# Nanobody substitutions against an RsaL-like HTH protein

The target was an RsaL-like HTH domain-containing protein from Chromobacteriaceae.

Target sequence (possibly a single domain): MKQTKLDPRVLRKQLGLNQTDFWGRIGITQSGGCRYESGRPMPKPVRAVLGVVYLGEKIEPYEDLREAA

Starting nanobody, numbered sequentially along the chain: QVQLQESGGGLVQAGGSLRLSCAASGNTSNIATMGWYRQAPGKERELVASILKIGTAFYADSVKGRFTISRDNAKNTVYLQMNSLKPEDTAVYYCAALKYYSTGGDIYLSSDNNYWGQGTQVTVSS

Backbone model:
């Protein structure tokens, strides 16, 4: 079974937080958070901050060795 | 797979205290949040308290100042200290845990990662 990428609505509801409080904790407006909960893809920095603030993850150095065009 | 086992429920007089425990076993890596929910007869299940891996706690307004949630990450156990109990606190209390998975630089978390205990009865007599 394929795991679903981070669903912020699930996390928020399990903590009992409204959108304003949950998203505001990481500097995102209620309306911006509502869009993410409605399916707007979260950029990697947003996912990383959620991981740090709510999951206790550490920010690892990111090495991107993409070939420049 | 995570199994949750609640303990500590029972009958107590109004104004009394109880301490609930919930131990997680099985694959206990990456438990993001743990929490307590309750359901009284004829009512919907409601969140009582939740706690992050990093120790930050959140409470329903109805229990603020009376209940304290805590978490021992080494034992994968969450506790709910319930003080100044009222008859309105009578309910089945359920432990919940939300897991996540971190692989390939991505985080995976959905409703499929919710785990629930069997519940423990708390009865507060007047």
């Amino acid at each position: 079974m394929k795991q679903t990428k981070l669903d912020p609505r699930v996390l928020r509801k399990q903590l009992g937080l409204n959108q304003t409080d949950f998203w505001g904790r990481i500097g995102i407006t209620q309306s911006g958070g509502c869009r993410y909960e409605s399916g707007r893809p979260m950029p990697k920095p947003v996912r990383a901050v959620l991981g740090v603030v709510y999951l206790g993850e550490k920010i690892e150095p990111y090495e991107d060795l993409r070939e420049a065009a | 797979q995570v199994q949750l086992q609640e303990s500590g429920g029972g009958l107590v007089q109004a104004g009394g205290s109880l301490r609930l425990s919930c131990a997680a076993s099985g694959n206990t890596s990456n438990i993001a949040t743990m929490g307590w929910y309750r359901q009284a007869p004829g009512k919907e299940r409601e969140l009582v308290a939740s706690i992050l891996k990093i120790g930050t706690a959140f409470y329903a307004d109805s229990v603020k100042g009376r209940f304290t949630i805590s978490r021992d990450n080494a034992k994968n156990t969450v506790y709910l200290q319930m003080n100044s109990l009222k008859p309105e606190d009578t309910a089945v209390y359920y432990c919940a845990a939300l897991k996540y998975y971190s692989t390939g630089g991505d985080i995976y978390l959905s409703s499929d990662n919710n785990y629930w205990g069997q519940g423990t009865q708390v009865t507060v007599s007047s």

All structures and effects on binding were computed predictions, not measurements.

## 1. S50R/L52F/N114S

S50R/L52F/N114S appeared to impair predicted binding severely relative to the parent, meaning the best design so far. In the parent, nanobody S50 hydrogen-bonded to the backbone of target L15, L52 lay against target L15 and Y54, and N114 hydrogen-bonded to target Q14. The candidate could not be placed reliably on the target. Larger side chains at CDR2 positions 50 and 52 may have crowded L15, but no single substitution could be blamed.

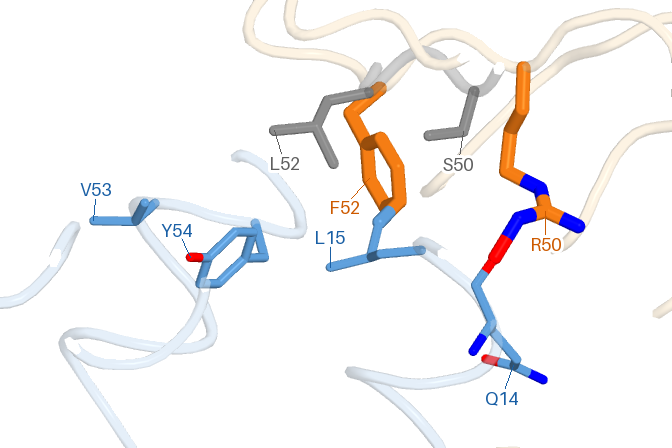
L52F and S50R beside target Q14, L15, V53 and Y54, with old side chains in gray, new ones in orange and target residues in blue. Dashes in these pictures mark polar contacts in a single prediction; the discussion ignores those that don't recur across predictions.

## 2. Y101F

The Y101F candidate was expected to bind on par with the parent. Removing the hydroxyl from this CDR3 ring ended its steady contact with target Q3, and nanobody Y37 lost its hydrogen bond to the backbone of target Q14. Neither interaction seemed essential. The parent was retained.

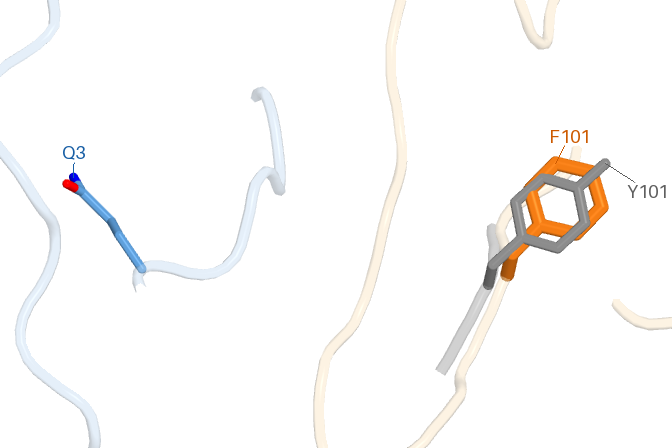
Y101F with target Q3.

## 3. S102T

S102T was annotated as neutral for predicted affinity. Serine and threonine at this CDR3 position both only grazed target E57, so the extra methyl group apparently had little to do. Elsewhere, nanobody K53 gained a hydrogen bond to the backbone of target L55, while nanobody N113 lost one to target Q3. The substitution was not kept.

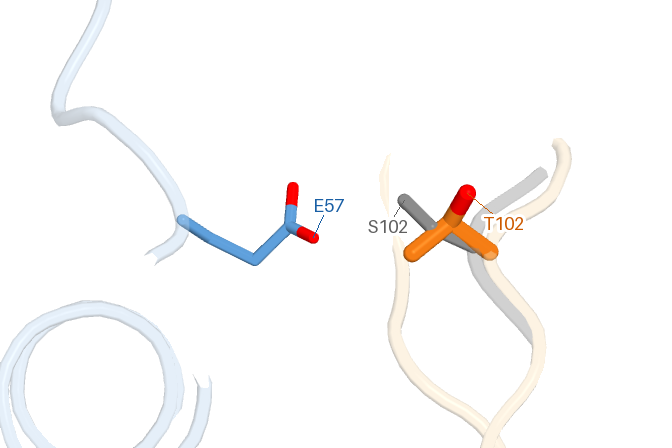
S102T with target E57.

## 4. D106N/I107N/N114W

D106N/I107N/N114W was predicted to be a worse binder than the parent and was dropped. In CDR3, D106 had formed salt bridges with target K5 and R47, whereas neutral N106 only rested against K5 and hydrogen-bonded to R47. N107 kept the backbone pairing with target L6 and the contacts with L6 and L55, adding a hydrogen bond to target E57. W114 still hydrogen-bonded to target Q14.

Nanobody S50 also lost its hold on target L15, and Y37 a hydrogen bond to target Q14, while K53 and I54 gained contacts with target G56 and V53. The missing charge and a polar amide placed between leucines were both plausible costs.

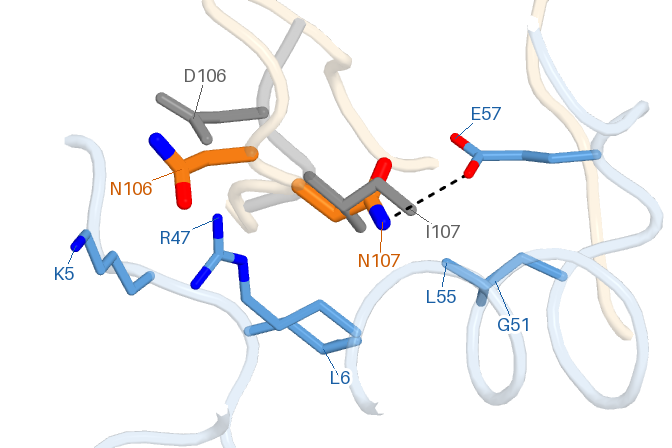
I107N and D106N among target K5, L6, R47, G51, L55 and E57.

## 5. L52S/Y100H/S110T

For predicted binding, L52S/Y100H/S110T was strongly detrimental, and the parent stood. No dependable complex emerged to compare with the parent's, in which nanobody L52 covered target L15 and Y54, Y100 met target L55 and hydrogen-bonded to E57, and S110 touched target T4. Serine at 52 and histidine at 100 both offered less nonpolar surface, which may have mattered, although the three effects could not be separated.

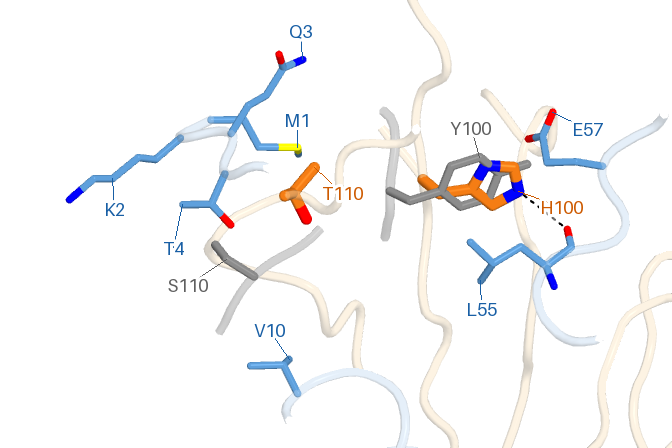
Y100H and S110T near target M1, K2, Q3, T4, V10, L55 and E57.

## 6. N114I

N114I appeared to improve predicted binding, and this candidate became the parent. The CDR3 asparagine had both touched and hydrogen-bonded to target Q14, and isoleucine kept only the packing. Nanobody Y37 also lost its bond to the Q14 backbone. A gain despite these losses suggested that nonpolar contact was worth more here, perhaps because an exposed hydrogen bond competes with water and contributes little.

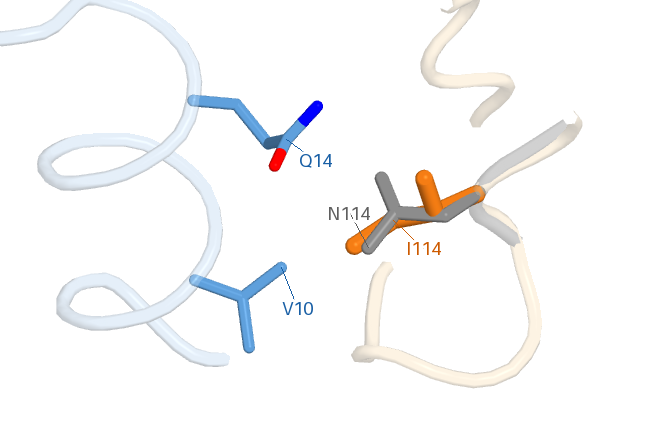
N114I beside target V10 and Q14.

## 7. I54V/F58P/D106A

For I54V/F58P/D106A, binding was expected to be weaker than the parent's, so it was set aside. In CDR2, F58 had spanned target L15, L17 and R25, but proline reached only L17. Position 54 was marginal with either side chain. In CDR3, A106 gave up the salt bridges to target K5 and R47 and made no lasting contact.

Nanobody L47 also slipped off target L15, while S50 gained a hydrogen bond to the target Q14 backbone and L98 a contact with target V10. Loss of the ring, the charge or both probably explained the decline.

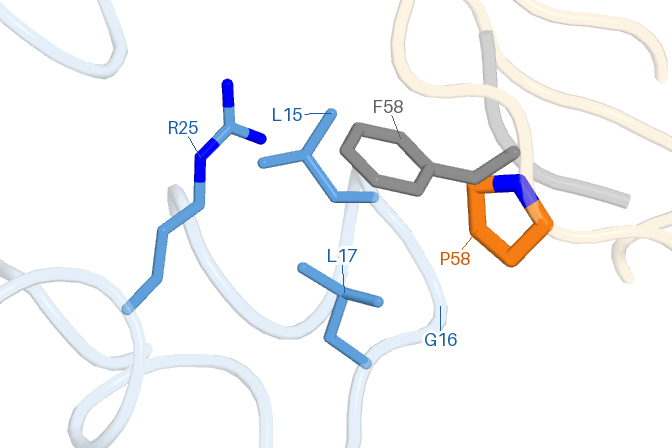
F58P beside target L15, G16, L17 and R25.

## 8. Y108F/L109P/I114F

Y108F/L109P/I114F was annotated as sharply reducing predicted affinity and was discarded. Its binding mode was too uncertain to yield contacts. In the parent's CDR3, Y108 ran along target Q3, T4 and K5, and I114 lay against target Q14. L109 paired its backbone with target T4 and D7 while its side chain met L6, V10 and L11. Proline lacks a backbone NH and restricts the chain's shape, making L109P a likely, though unisolated, cause.

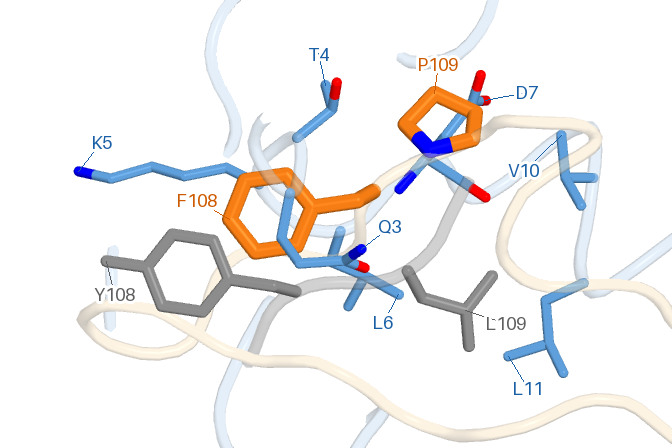
L109P and Y108F, laid onto the parent's pose, with target Q3, T4, K5, L6, D7, V10 and L11.

## 9. S111E

The S111E candidate was modelled as about as good a binder as the parent, which stayed in place. The CDR3 serine had only brushed target V10, whereas glutamate lay against it and formed a salt bridge with target R9. These added contacts brought no clear benefit, possibly because the ion pair scarcely repaid the cost of shedding water.

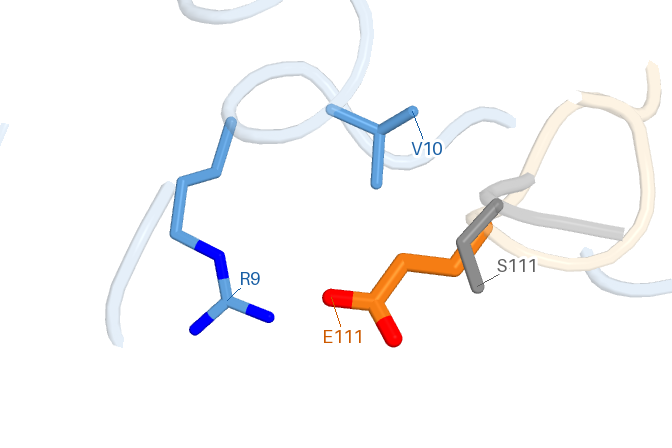
S111E beside target R9 and V10.

## 10. L109M/S110G

L109M/S110G was predicted to be beneficial for binding, and both CDR3 substitutions were carried forward. M109 preserved the backbone hydrogen bonds to target T4 and D7 and the contacts with L6 and L11, but now reached target L55 in place of V10. Nanobody L98 picked up contact with V10. Position 110 only skimmed target T4, D7 and V10 as either serine or glycine. The flexible methionine may have fitted the leucine cluster better, or glycine may have eased the loop's conformation, and neither was tested alone.

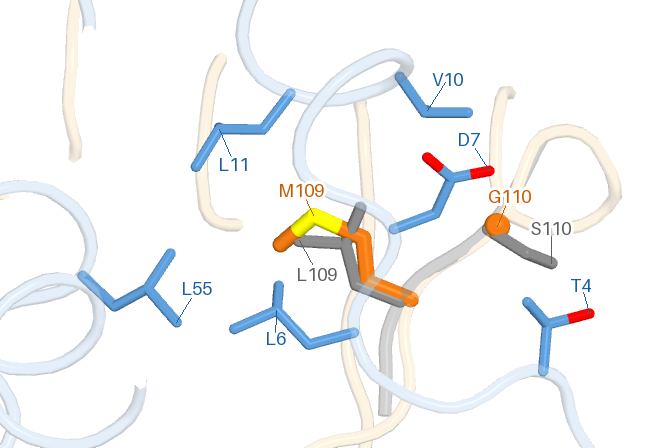
L109M and S110G among target T4, L6, D7, V10, L11 and L55.

## 11. F58Y/L98Y/Y108R

F58Y/L98Y/Y108R appeared to weaken predicted binding greatly, leaving the parent unchanged. The candidate had no trustworthy placement on the target. In the parent, F58 of CDR2 met target L15, L17 and R25, while in CDR3, L98 sat against target V10, L11 and Q14 and Y108 against Q3, T4 and K5. Tyrosine may have been too bulky at 98, and arginine at 108 may have been repelled by K5, but both explanations remained conjecture.

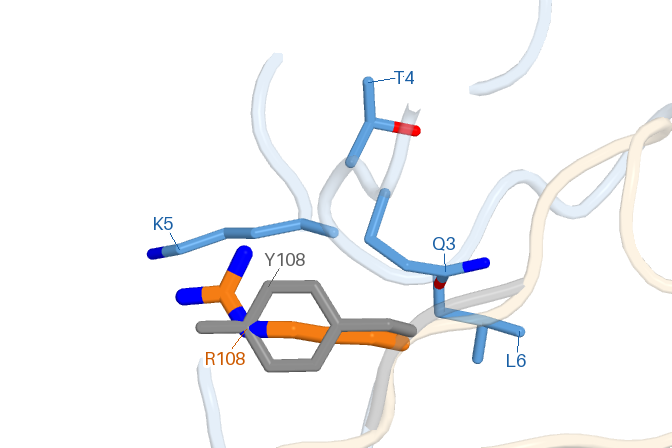
Y108R alongside target Q3, T4, K5 and L6.

## 12. T103R

With T103R, binding was expected to match the parent's. Neither threonine nor arginine at this CDR3 position made a consistent contact with the target, which probably explained why a large change in size and charge mattered so little. It was not adopted.

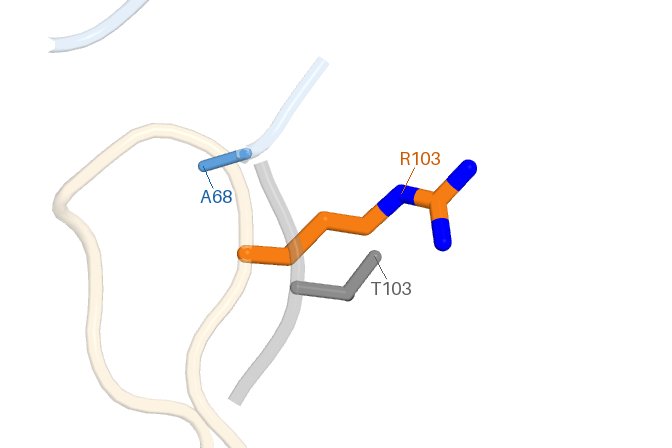
T103R with target A68.

## 13. S102K/S111E/D112E

S102K/S111E/D112E was annotated as enhancing predicted affinity and became the parent. All three new CDR3 side chains were longer and reached the target. K102 formed a salt bridge with target E57, which serine had only grazed. E111 lay against target V10, this time without a bridge to R9. E112 hydrogen-bonded to the side chain and backbone of target T4, where aspartate had made no stable contact. Since S111E alone had been neutral in an earlier parent, K102, E112 or the combination more likely supplied the gain.

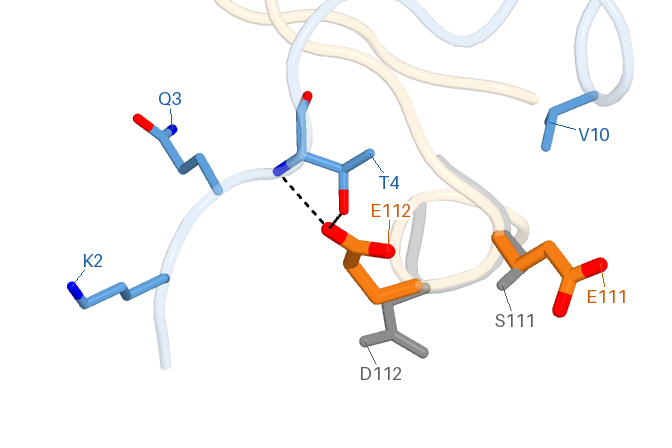
D112E and S111E near target K2, Q3, T4 and V10.

## 14. T103R/D106E

T103R/D106E was predicted to bind about as well as the parent and was not kept. In CDR3, R103 lost threonine's faint contact with target Q3. E106 maintained the salt bridge to target R47 but not the one to K5. Together with the declines in candidates carrying D106N or D106A, this suggested that a negative charge near R47 mattered more than side-chain length.

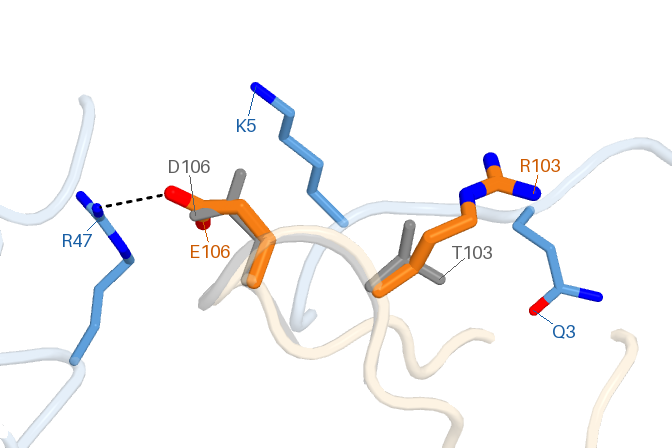
D106E and T103R with target Q3, K5 and R47.

## 15. T33S

For computed binding, T33S was neutral, and the parent was retained. The CDR1 threonine had rested against target L15, whereas serine, lacking the methyl group, only brushed target Q14 and L15. Nanobody K53 meanwhile gained a salt bridge to target E57. Either the methyl contact was minor or the new ion pair offset its loss.

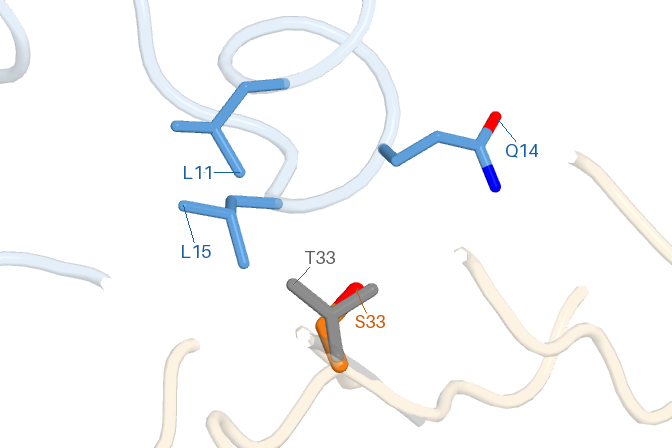
T33S beside target L11, Q14 and L15.

## 16. K53S/T103R

K53S/T103R appeared to have no real effect on predicted binding and was not carried forward. In CDR2, K53 had hydrogen-bonded to the backbone of target L55, which serine hardly reached. Position 103 in CDR3 stayed in faint contact with target Q3, and nanobody L47 lost contact with target G16. The lysine's hydrogen bond therefore seemed dispensable.

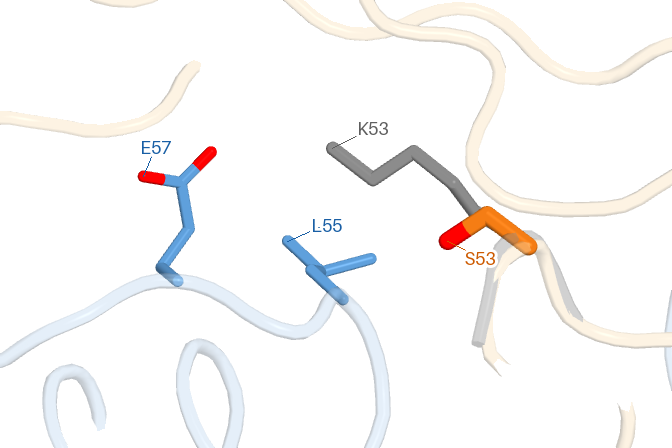
K53S near target L55 and E57.

## 17. E111M/I114N

The E111M/I114N candidate was expected to bind more weakly than the parent and was rejected. In CDR3, M111 touched target V10 as glutamate had. I114 had lain against target V10 and Q14, and restoring asparagine exchanged that packing for a hydrogen bond to Q14. Nanobody Y101 gained contact with target Q3. The decline agreed with the earlier benefit of N114I alone, although E111M could have contributed.

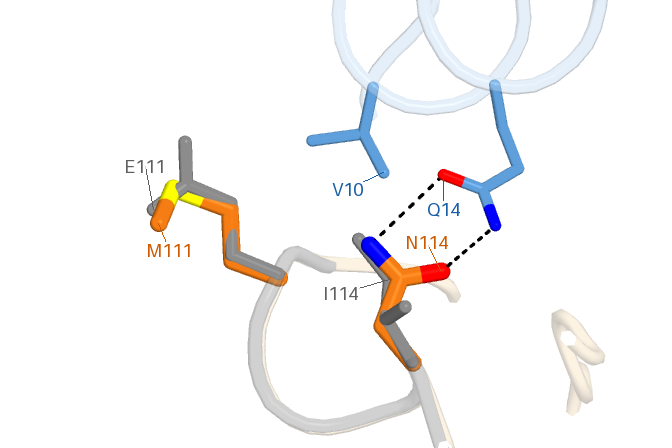
I114N and E111M beside target V10 and Q14.

## Final design and target preferences

The best design was candidate 13, which carried S102K/L109M/S110G/S111E/D112E/N114I, all in CDR3. It was predicted to bind far better than the starting nanobody, with a confidently modelled interface.

Final sequence: QVQLQESGGGLVQAGGSLRLSCAASGNTSNIATMGWYRQAPGKERELVASILKIGTAFYADSVKGRFTISRDNAKNTVYLQMNSLKPEDTAVYYCAALKYYKTGGDIYMGEENIYWGQGTQVTVSS

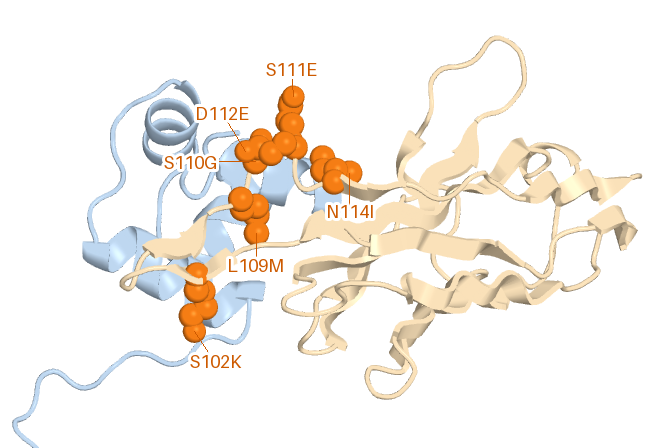
The final complex, with the target in pale blue, the nanobody in pale orange and side chains that differ from the start as orange spheres.

The predictions favored a nonpolar core anchored by CDR3 backbone pairing. Nanobody I107 and M109 hydrogen-bonded through their backbones to target T4, L6 and D7 and covered target L6, L11 and L55, flanked by nanobody Y100 and Y108. Aliphatic residues at nanobody 98 and 114 suited target V10 and Q14, with isoleucine preferred over asparagine at 114. Around target L15, every parent kept a small S50, a hydrophobic L52 and an aromatic F58.

At the edges, the predictions favored an acid at nanobody 106 facing target R47, and the combination of K102 facing target E57 with E112 reaching target T4. Nanobody positions 33, 53, 101 and 103 tolerated the substitutions tried.

The changes to avoid were proline at nanobody 58 or 109, extra bulk at 50 or 98, replacement of L52, arginine at 108 and loss of the charge at 106. Each occurred only alongside other substitutions, so these cautions remained inferences.